Mutating a minibinder against an archaeal dUTPase

The target is deoxyuridine 5'-triphosphate nucleotidohydrolase (dUTPase) from a Thermoprotei archaeon.

Target sequence: MILSKQEILEMIKSEPPLVKDFIDLEIQLQPAGIDLTLRQVFNIKDKGQLDFTNDERIIPKREKLTFNSQGWVFLPPGEYLVQYNEIIQLPLNIAALGKPRSSLLRMGATVFSAVWDPGYKGRGFGLLVVFNKHGISLKKNSRILQLSFLKLSTKAREGYKGLYLGEGLLQR

Starting minibinder, 79 residues: MDEADERFLRELRRILPDQDPEMVEGLFMLAGAILEGGFSPQTTLAIMMEIAAAYVGDPDQLARVRRAVEDYIRDYLAR

Folding the sequences together gives this model.
């Protein structure tokens, strides 16, 4: 069951808040989700490695791209890691799924998102792919992903304990 | 806009009448961008279906989208 706009707003006002560090809820809240905003863009550097247990997992290094003095970054065709401004704090009975805003699709780009597991807390990341051969420009704080929240039929016994727990919370 | 482009957009609109028109146009434009980037038919289809599945819940509609994308890829490559 997907949370409505009103349910999201109520959970933002409760403790712990579902979402922190949003810019403007009137603009960001949608009938069945909330738009997340662009904090940082990175080039992906080096090879990655993935195994079954994650004991041999290697996440590639990343290189931060710089927004210009007017707050824009130009992105040629390619693959980029993006970080969102918003801190998401999922209780044990809620997971989340993200999808690109239609504006990105209309300019020949998309952002891919994994499942956001119950108990996750942090600033999330997405994989931005620019297919447009002319590139696209994104401004800092652009709304790029819509996040929807799904209520679990039963509460998770243990929350997210993966590598990314608490990511983006240090060094505001 | 090519005849194939017009057919594809028209078909997507017919398949997805209850979806946001801007999202449907987004799917159309995304397919063109992927193909212009020189991606294979298989990669283009896989990406398009991954994105479409995020918006389209009805399996019958999704199957029709798949066929429309396959037809568009074929028409595009025949240019």
């Amino acid at each position: 069951m997907i949370l409505s706009k009103q349910e999201i707003l109520e959970m933002i006002k409760s403790e712990p808040p579902l979402v922190k560090d949003f810019i403007d809820l009137e603009i960001q809240l949608q009938p069945a989700g909330i738009d997340l905003t662009l904090r940082q863009v990175f080039n992906i550097k080096d090879k990655g490695q993935l195994d079954f247990t994650n004991d041999e997992r290697i996440i590639p290094k990343r290189e931060k791209l710089t927004f210009n003095s007017q707050g824009w970054v130009f992105l040629p065709p390619g693959e980029y890691l993006v970080q969102y401004n918003e801190i998401i704090q999922l209780p044990l009975n809620i997971a989340a799924l993200g999808k690109p805003r239609s504006s990105l699709l209309r300019m020949g780009a998309t952002v891919f998102s994994a499942v956001w597991d119950p108990g996750y807390k942090g600033r999330g990341f997405g994989l931005l792919v620019v297919f447009n051969k002319h590139g696209i420009s994104l401004k800092k704080n652009s709304r790029i992903l819509q996040l929807s929240f799904l209520k679990l039929s039963t509460k998770a016994r243990e929350g997210y304990k993966g590598l990314y727990l608490g990511e983006g919370l240090l060094q505001r | 806009m090519d005849e194939a482009d017009e057919r594809f957009l028209r078909e997507l609109r017919r398949i997805l009448p209850d979806q946001d028109p801007e999202m449907v146009e987004g799917l159309f434009m995304l397919a063109g961008a992927i193909l212009e980037g020189g991606f294979s038919p298989q990669t283009t289809l896989a990406i398009m279906m991954e994105i479409a599945a995020a918006y389209v819940g009805d399996p019958d509609q999704l199957a029709r989208v798949r066929r429309a994308v396959e037809d568009y890829i074929r028409d595009y490559l025949a240019r």

Every structure and binding outcome here comes from a computed prediction, not a measurement.

Q: Would E70Q in the binder disrupt binding to the target?

A: No, predicted binding looks undisturbed. The binder's E70 sits in helix 4 and makes no steady contact with the target, and neither does the glutamine that replaces it. Removing a negative charge away from the interface seems to matter little, so the starting design remains the best so far.

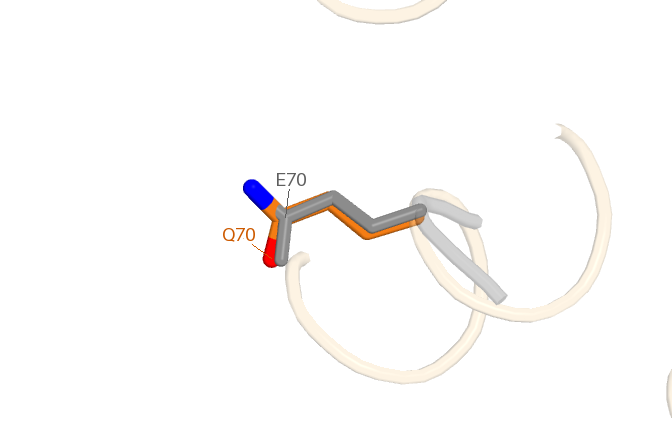
E70Q, with the old side chain in gray and the new one in orange; target residues are blue in close-ups, but none is near enough to appear here. Only one of the repeated predictions is pictured each time, with dashes for its possible hydrogen bonds; the text counts only contacts that most of the models share.

Q: Is the T43I mutant affinity-enhancing, affinity-reducing, or neutral toward the target?

A: Neutral, by prediction. This mutation in the binder's helix 3 trades a small polar side chain for a larger hydrophobic one. Extra hydrophobic surface can help when it has something to bury itself against, but neither threonine nor isoleucine keeps in contact with the target. T43 stays.

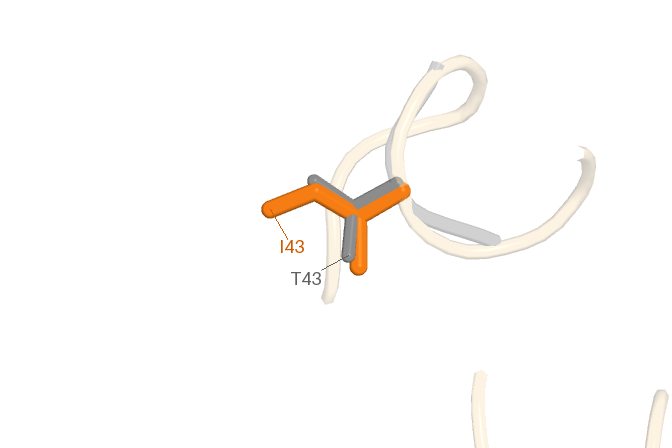
T43I on the binder, with no target residue close enough to be drawn.

Q: Would I51V be a step backward for this binder?

A: No, it is predicted to be a large step forward. The binder's I51, in helix 3, rests against the target's L105, T110 and F112. Valine keeps the branched, hydrophobic character with one carbon fewer, and it reaches the same residues. Over in helix 2, the binder's E22 gains a salt bridge with the target's R106.

One reading is that isoleucine is a little too bulky here, and that trimming it lets the binder settle where those opposite charges can pair. The I51V mutant becomes the best design so far.

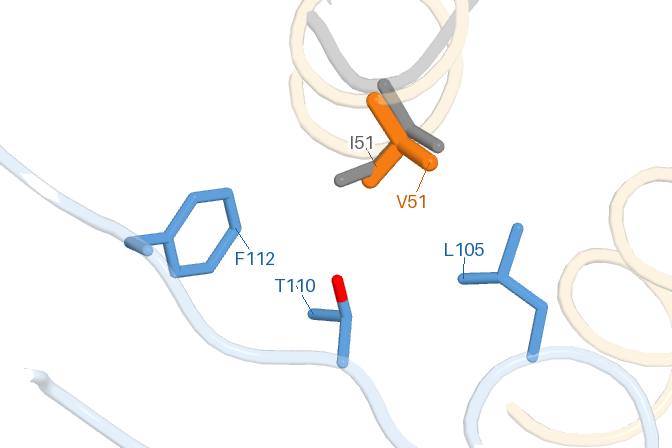
I51V beside the target's L105, T110 and F112.

Q: Thinking about adding E50H to the binder. Is it worth it?

A: Probably not; binding is predicted to fall. In the best design so far, E50 in helix 3 only grazes the target's F112. Histidine lies more fully against that aromatic ring, but the binder's neighboring V51 loses its own contact with it, and the salt bridge from binder E22 to target R106 disappears. The closer local contact appears to cost more elsewhere than it brings in, so E50 is kept.

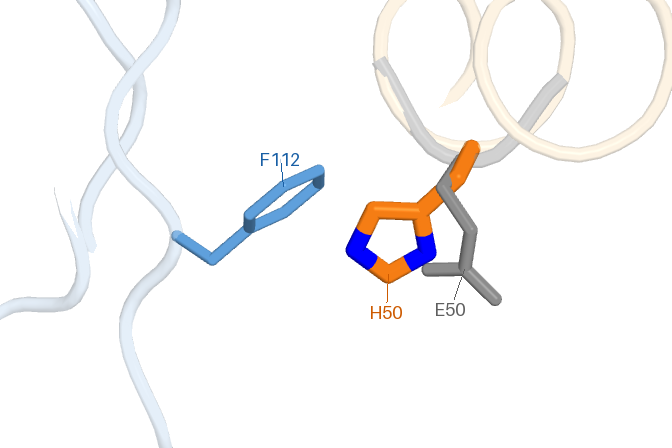
E50H next to the target's F112.

Q: Is E36D deleterious to binding of the target?

A: No, it is predicted to be neutral. The binder's E36, in helix 2, just brushes the target's K133. Aspartate has the same charge on a shorter side chain and makes no lasting target contact. Although glutamate and lysine can form a salt bridge, this glancing encounter apparently contributes little. The mutation is not carried forward.

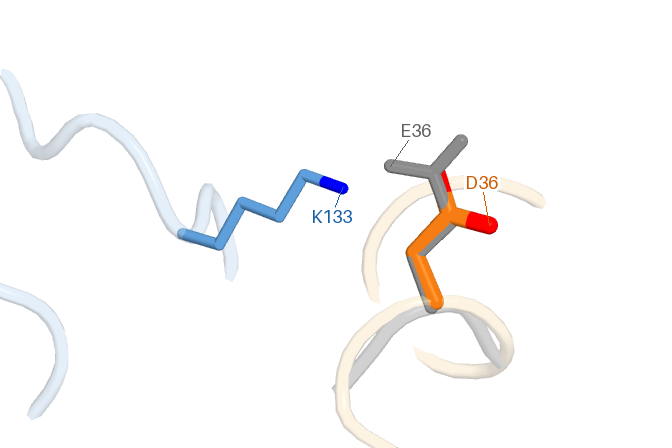
E36D shown with the target's K133.

Q: Would I34P disrupt binding to the target?

A: Yes, predicted binding is severely disrupted. The binder's I34, in helix 2, presses against the ring of the target's F131. With proline there, the binder cannot be placed on the target with confidence, so there are no new contacts to interpret. Proline lacks the backbone NH that a helix uses for hydrogen bonding, and it may distort helix 2 as well as remove the isoleucine's packing. I34 stays.

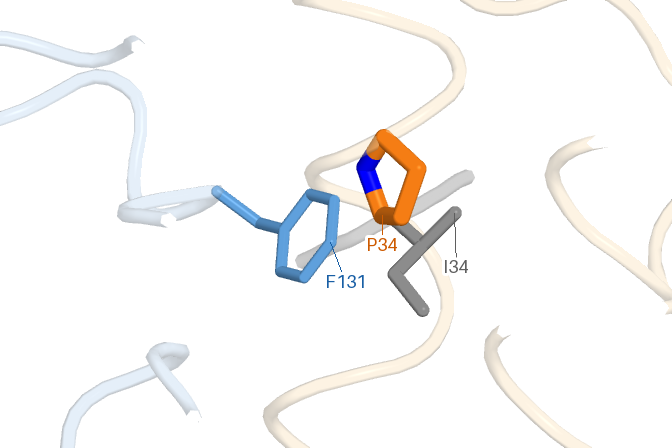
I34P alongside the target's F131.

Q: How should the I34L mutant be classified: affinity-enhancing, affinity-reducing, or neutral?

A: Strongly affinity-reducing, in the prediction. Where the binder's I34 meets the target's F131, the leucine mutant yields no reliable bound arrangement. Leucine is hydrophobic, matches isoleucine in size and is comfortable in a helix, but it branches one carbon farther from the backbone. That suggests the position depends on side-chain shape, and that helix distortion need not be the whole story for proline. The best design so far still carries only I51V.

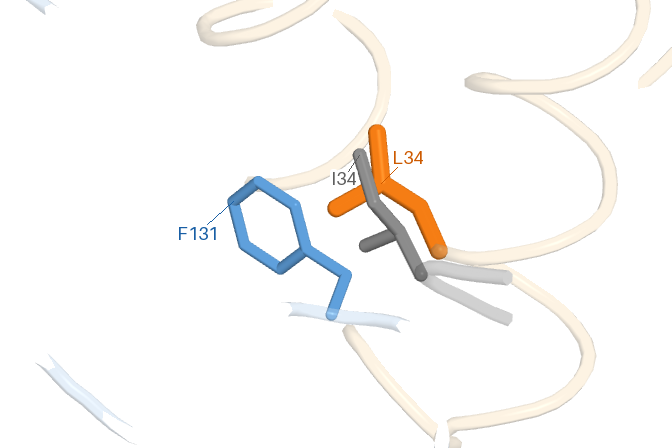
I34L alongside the target's F131.

Q: Would Y55F set this binder back?

A: No, the prediction is a step forward. The binder's Y55, in helix 3, lies against the target's K99, P100 and L105 and hydrogen-bonds to the backbone of P100. Phenylalanine lacks the hydroxyl, loses that bond and keeps only a light touch on the target's K99.

The gains turn up in helix 2. The binder's E22 now hydrogen-bonds to the target's S102, and the binder's M23 nestles against the target's S102 and L105. Releasing the tyrosine's hold may let helix 2 fit this stretch of the target more closely. Y55F joins I51V in the best design so far.

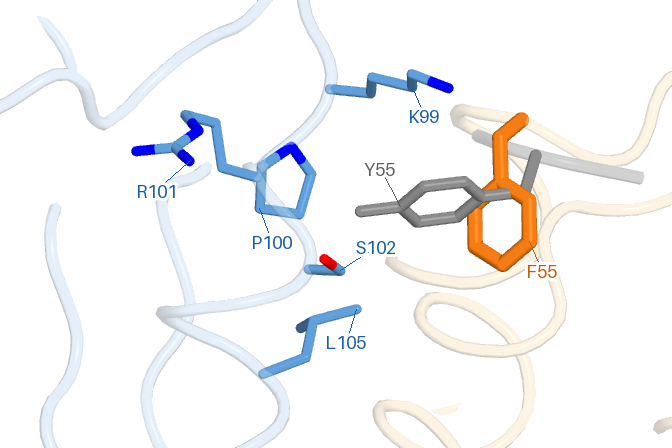
Y55F among the target's K99, P100, R101, S102 and L105.

Q: What about I47V for the binder? Is it worth making?

A: Probably, yes. A gain in binding is predicted. The binder's I47, in helix 3, contacts the target's F131, and the smaller valine does too. Elsewhere, contacts are only lost: binder E36 leaves target K133, and binder V51 leaves target F112. These changes do not explain the improvement, though a less crowded fit around the target's F131 is possible. The best design so far is now I47V/I51V/Y55F.

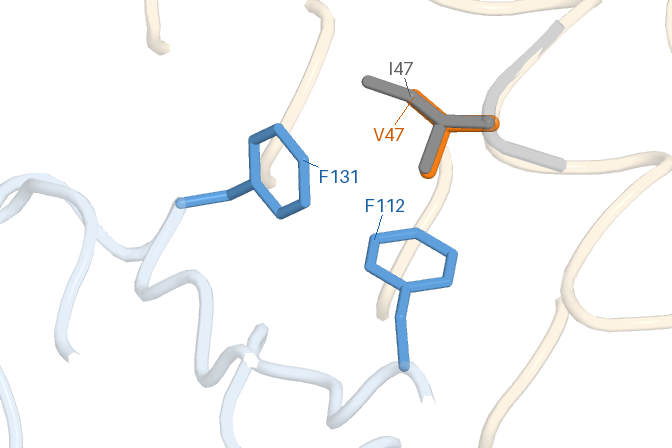
I47V with the target's F112 and F131.

Q: Is L30A harmful to binding of the target?

A: Yes, it is predicted to be highly deleterious. The binder's L30 reaches from helix 2 to the target's G108, A109 and F131, whereas the alanine mutant has no dependable placement on the target. Glycine and alanine are so small that they leave room on the target's surface for a partner's side chain. Leucine plausibly fills that space beside the aromatic ring, which a lone methyl group could not do. L30 is retained.

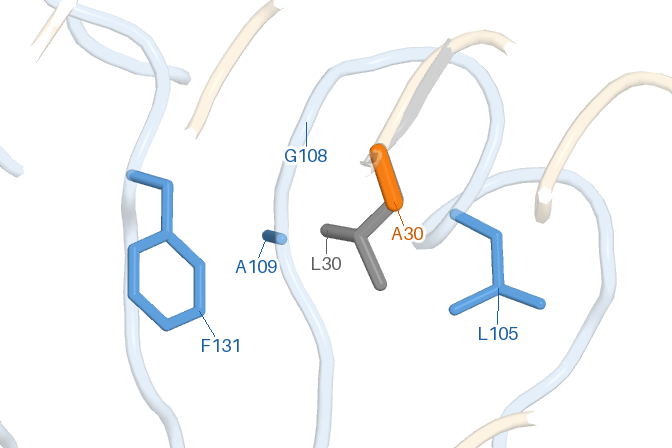
L30A, overlaid on the earlier design's pose, with the target's L105, G108, A109 and F131.

Q: Would F39H disrupt binding to the target?

A: No, modelled binding looks much the same. The binder's F39 sits in a loop and leans on the target's F131, and histidine's smaller, more polar ring keeps that contact. The binder's V51 regains the target's F112, and its F55 settles against the target's K99 and P100, while its E22 loses the hydrogen bond to the target's S102. These shifts may roughly cancel. Either ring seems acceptable in the loop, and F39 stays.

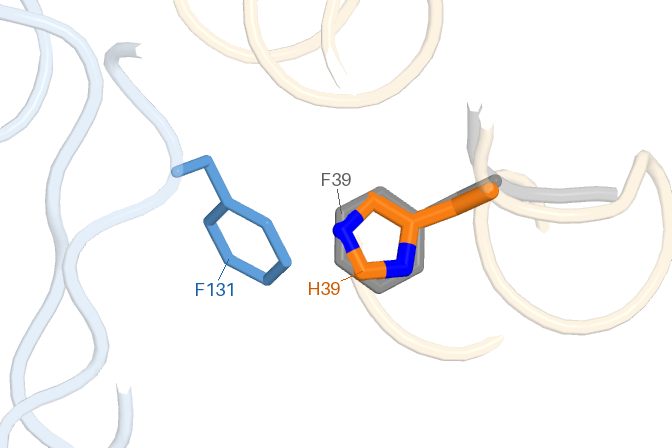
F39H near the target's F131.

Q: On the I47V/I51V/Y55F background, is E50H affinity-enhancing, affinity-reducing, or neutral?

A: Affinity-reducing, according to the prediction. Here the binder's E50 already lies against the target's F112, so histidine merely takes over an existing contact. The binder's E25 picks up a packing contact with the target's R106, but the binder's E22 again loses its salt bridge to that arginine. Seeing the same loss on two backgrounds makes it a likelier cause, without proving it. The mutation is left out.

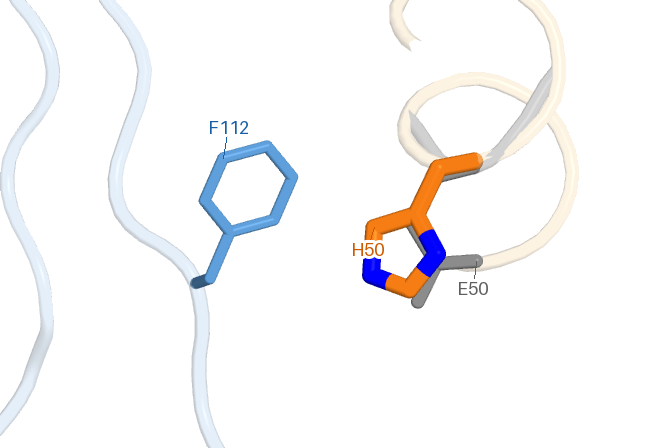
E50H on the I47V/I51V/Y55F binder, with the target's F112.

Q: Would L30I be a step backward for this binder?

A: Yes, predicted binding worsens sharply. The binder's L30 fits against the target's G108, A109 and F131, but with isoleucine no trustworthy complex emerges. Size and hydrophobicity are essentially unchanged, so lost bulk cannot account for both this result and L30A. The site probably needs leucine's particular shape, with its fork held away from the helix backbone. The best design so far is unchanged.

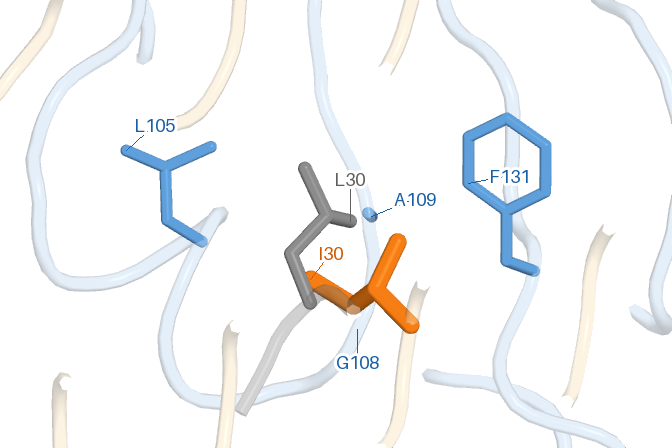
L30I with the target's L105, G108, A109 and F131.

Q: Is I34Y worth trying in the binder?

A: Probably not; binding is predicted to fall steeply. The binder's I34 sits against the target's F131, and although a tyrosine could in principle stack with that ring, the mutant's position on the target is left uncertain. A large, flat side chain with a polar tip may simply not fit. Proline, leucine and tyrosine all fare badly here, which points to a space closely matched to isoleucine. I34 is kept.

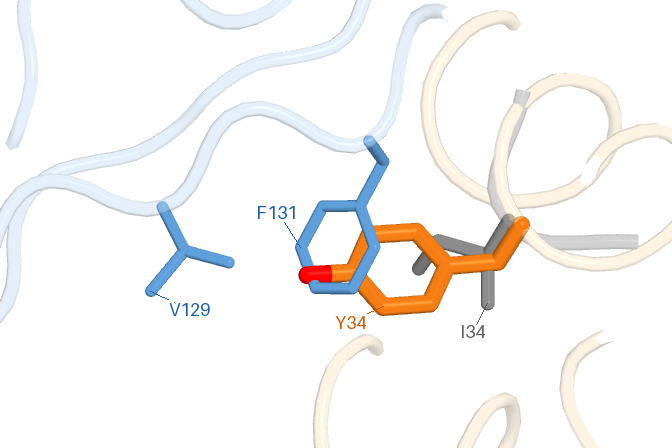
I34Y, overlaid on the earlier design's pose, with the target's V129 and F131.

Q: Is A54L deleterious to binding of the target?

A: No, the computed effect is neutral. The binder's A54, in helix 3, touches the target's K99, and so does leucine. As with F39H, binder V51 regains target F112 and binder F55 rests on target K99 and P100, while the hydrogen bond from binder E22 to target S102 is lost. Lysine is long and flexible, so it may make room for the extra bulk without rewarding it. A54 stays.

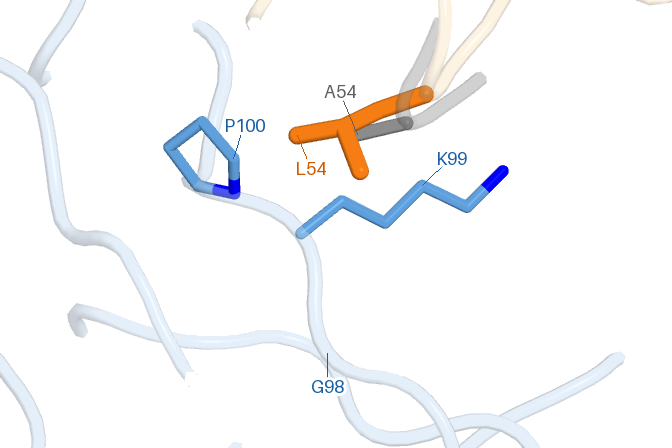
A54L beside the target's G98, K99 and P100.

Q: Would V47W disrupt binding to the target?

A: Yes, a major disruption is predicted. Tryptophan still contacts the target's F131, as the binder's V47 does. However, binder E22 loses its salt bridge with target R106, and binder A54 comes away from target K99. The bulky double ring may act as a wedge that holds other parts of the interface apart. This fits the predicted order at the position, with valine ahead of isoleucine and tryptophan far behind valine. V47 is kept.

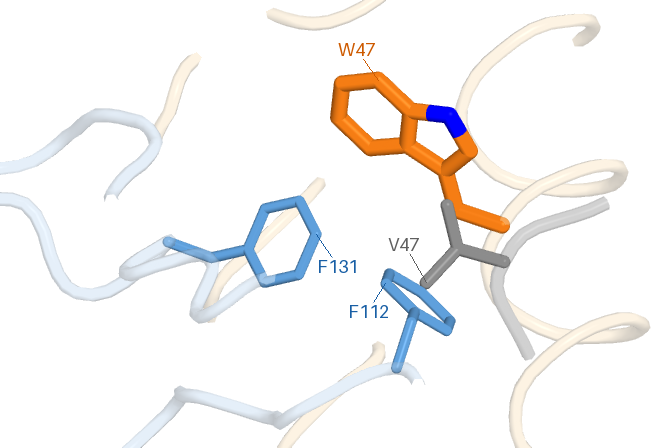
V47W with the target's F112 and F131.

The best design overall is I47V/I51V/Y55F. It is predicted to bind far better than the starting design, and its interface is modelled with confidence. All three mutations lie in helix 3, and each makes a side chain slightly smaller.

Final sequence: MDEADERFLRELRRILPDQDPEMVEGLFMLAGAILEGGFSPQTTLAVMMEVAAAFVGDPDQLARVRRAVEDYIRDYLAR

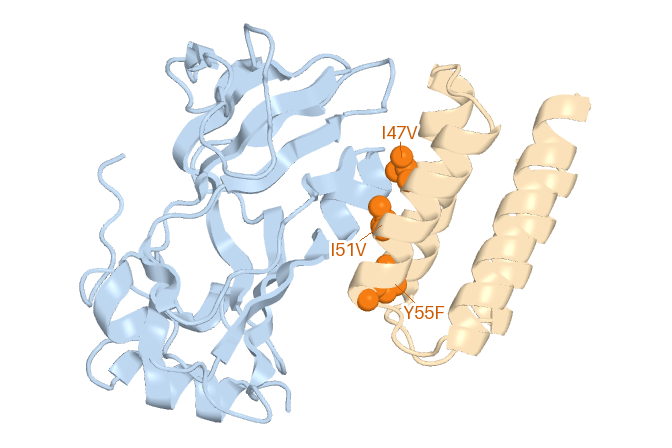
The final complex, with the target in pale blue, the binder in pale orange and the side chains changed by I47V/I51V/Y55F as orange spheres.

So what does this target want from a binder? The predictions favor a closely fitted hydrophobic cluster around the target's F131, built from the binder's L30, I34, F39 and V47. They call for leucine at binder position 30 and isoleucine at 34, where even swapping one isomer for the other is very costly. Position 39 is more forgiving and accepts phenylalanine or histidine.

Along the binder's helix 3, the predictions prefer valine to isoleucine both at 47 and at 51, which faces the target's L105 and T110. They favor glutamate over histidine at binder position 50, beside the target's F112, and phenylalanine over tyrosine at 55. Binder position 54 takes alanine or leucine against the target's K99.

The target's helix containing S102, L105 and R106 is the other apparent anchor. In the final model, the binder's E22 and E25 form salt bridges with the target's R106, the binder's M29 lies along that arginine, and its M23 covers the target's S102 and L105. None of these binder residues is mutated directly, but the E22 salt bridge appears with a large predicted gain and vanishes in several setbacks, so an acidic side chain there looks worth preserving. The predictions argue against replacing the binder's L30 or I34, putting a bulky ring at 47, or pursuing a closer local contact at the expense of that salt bridge.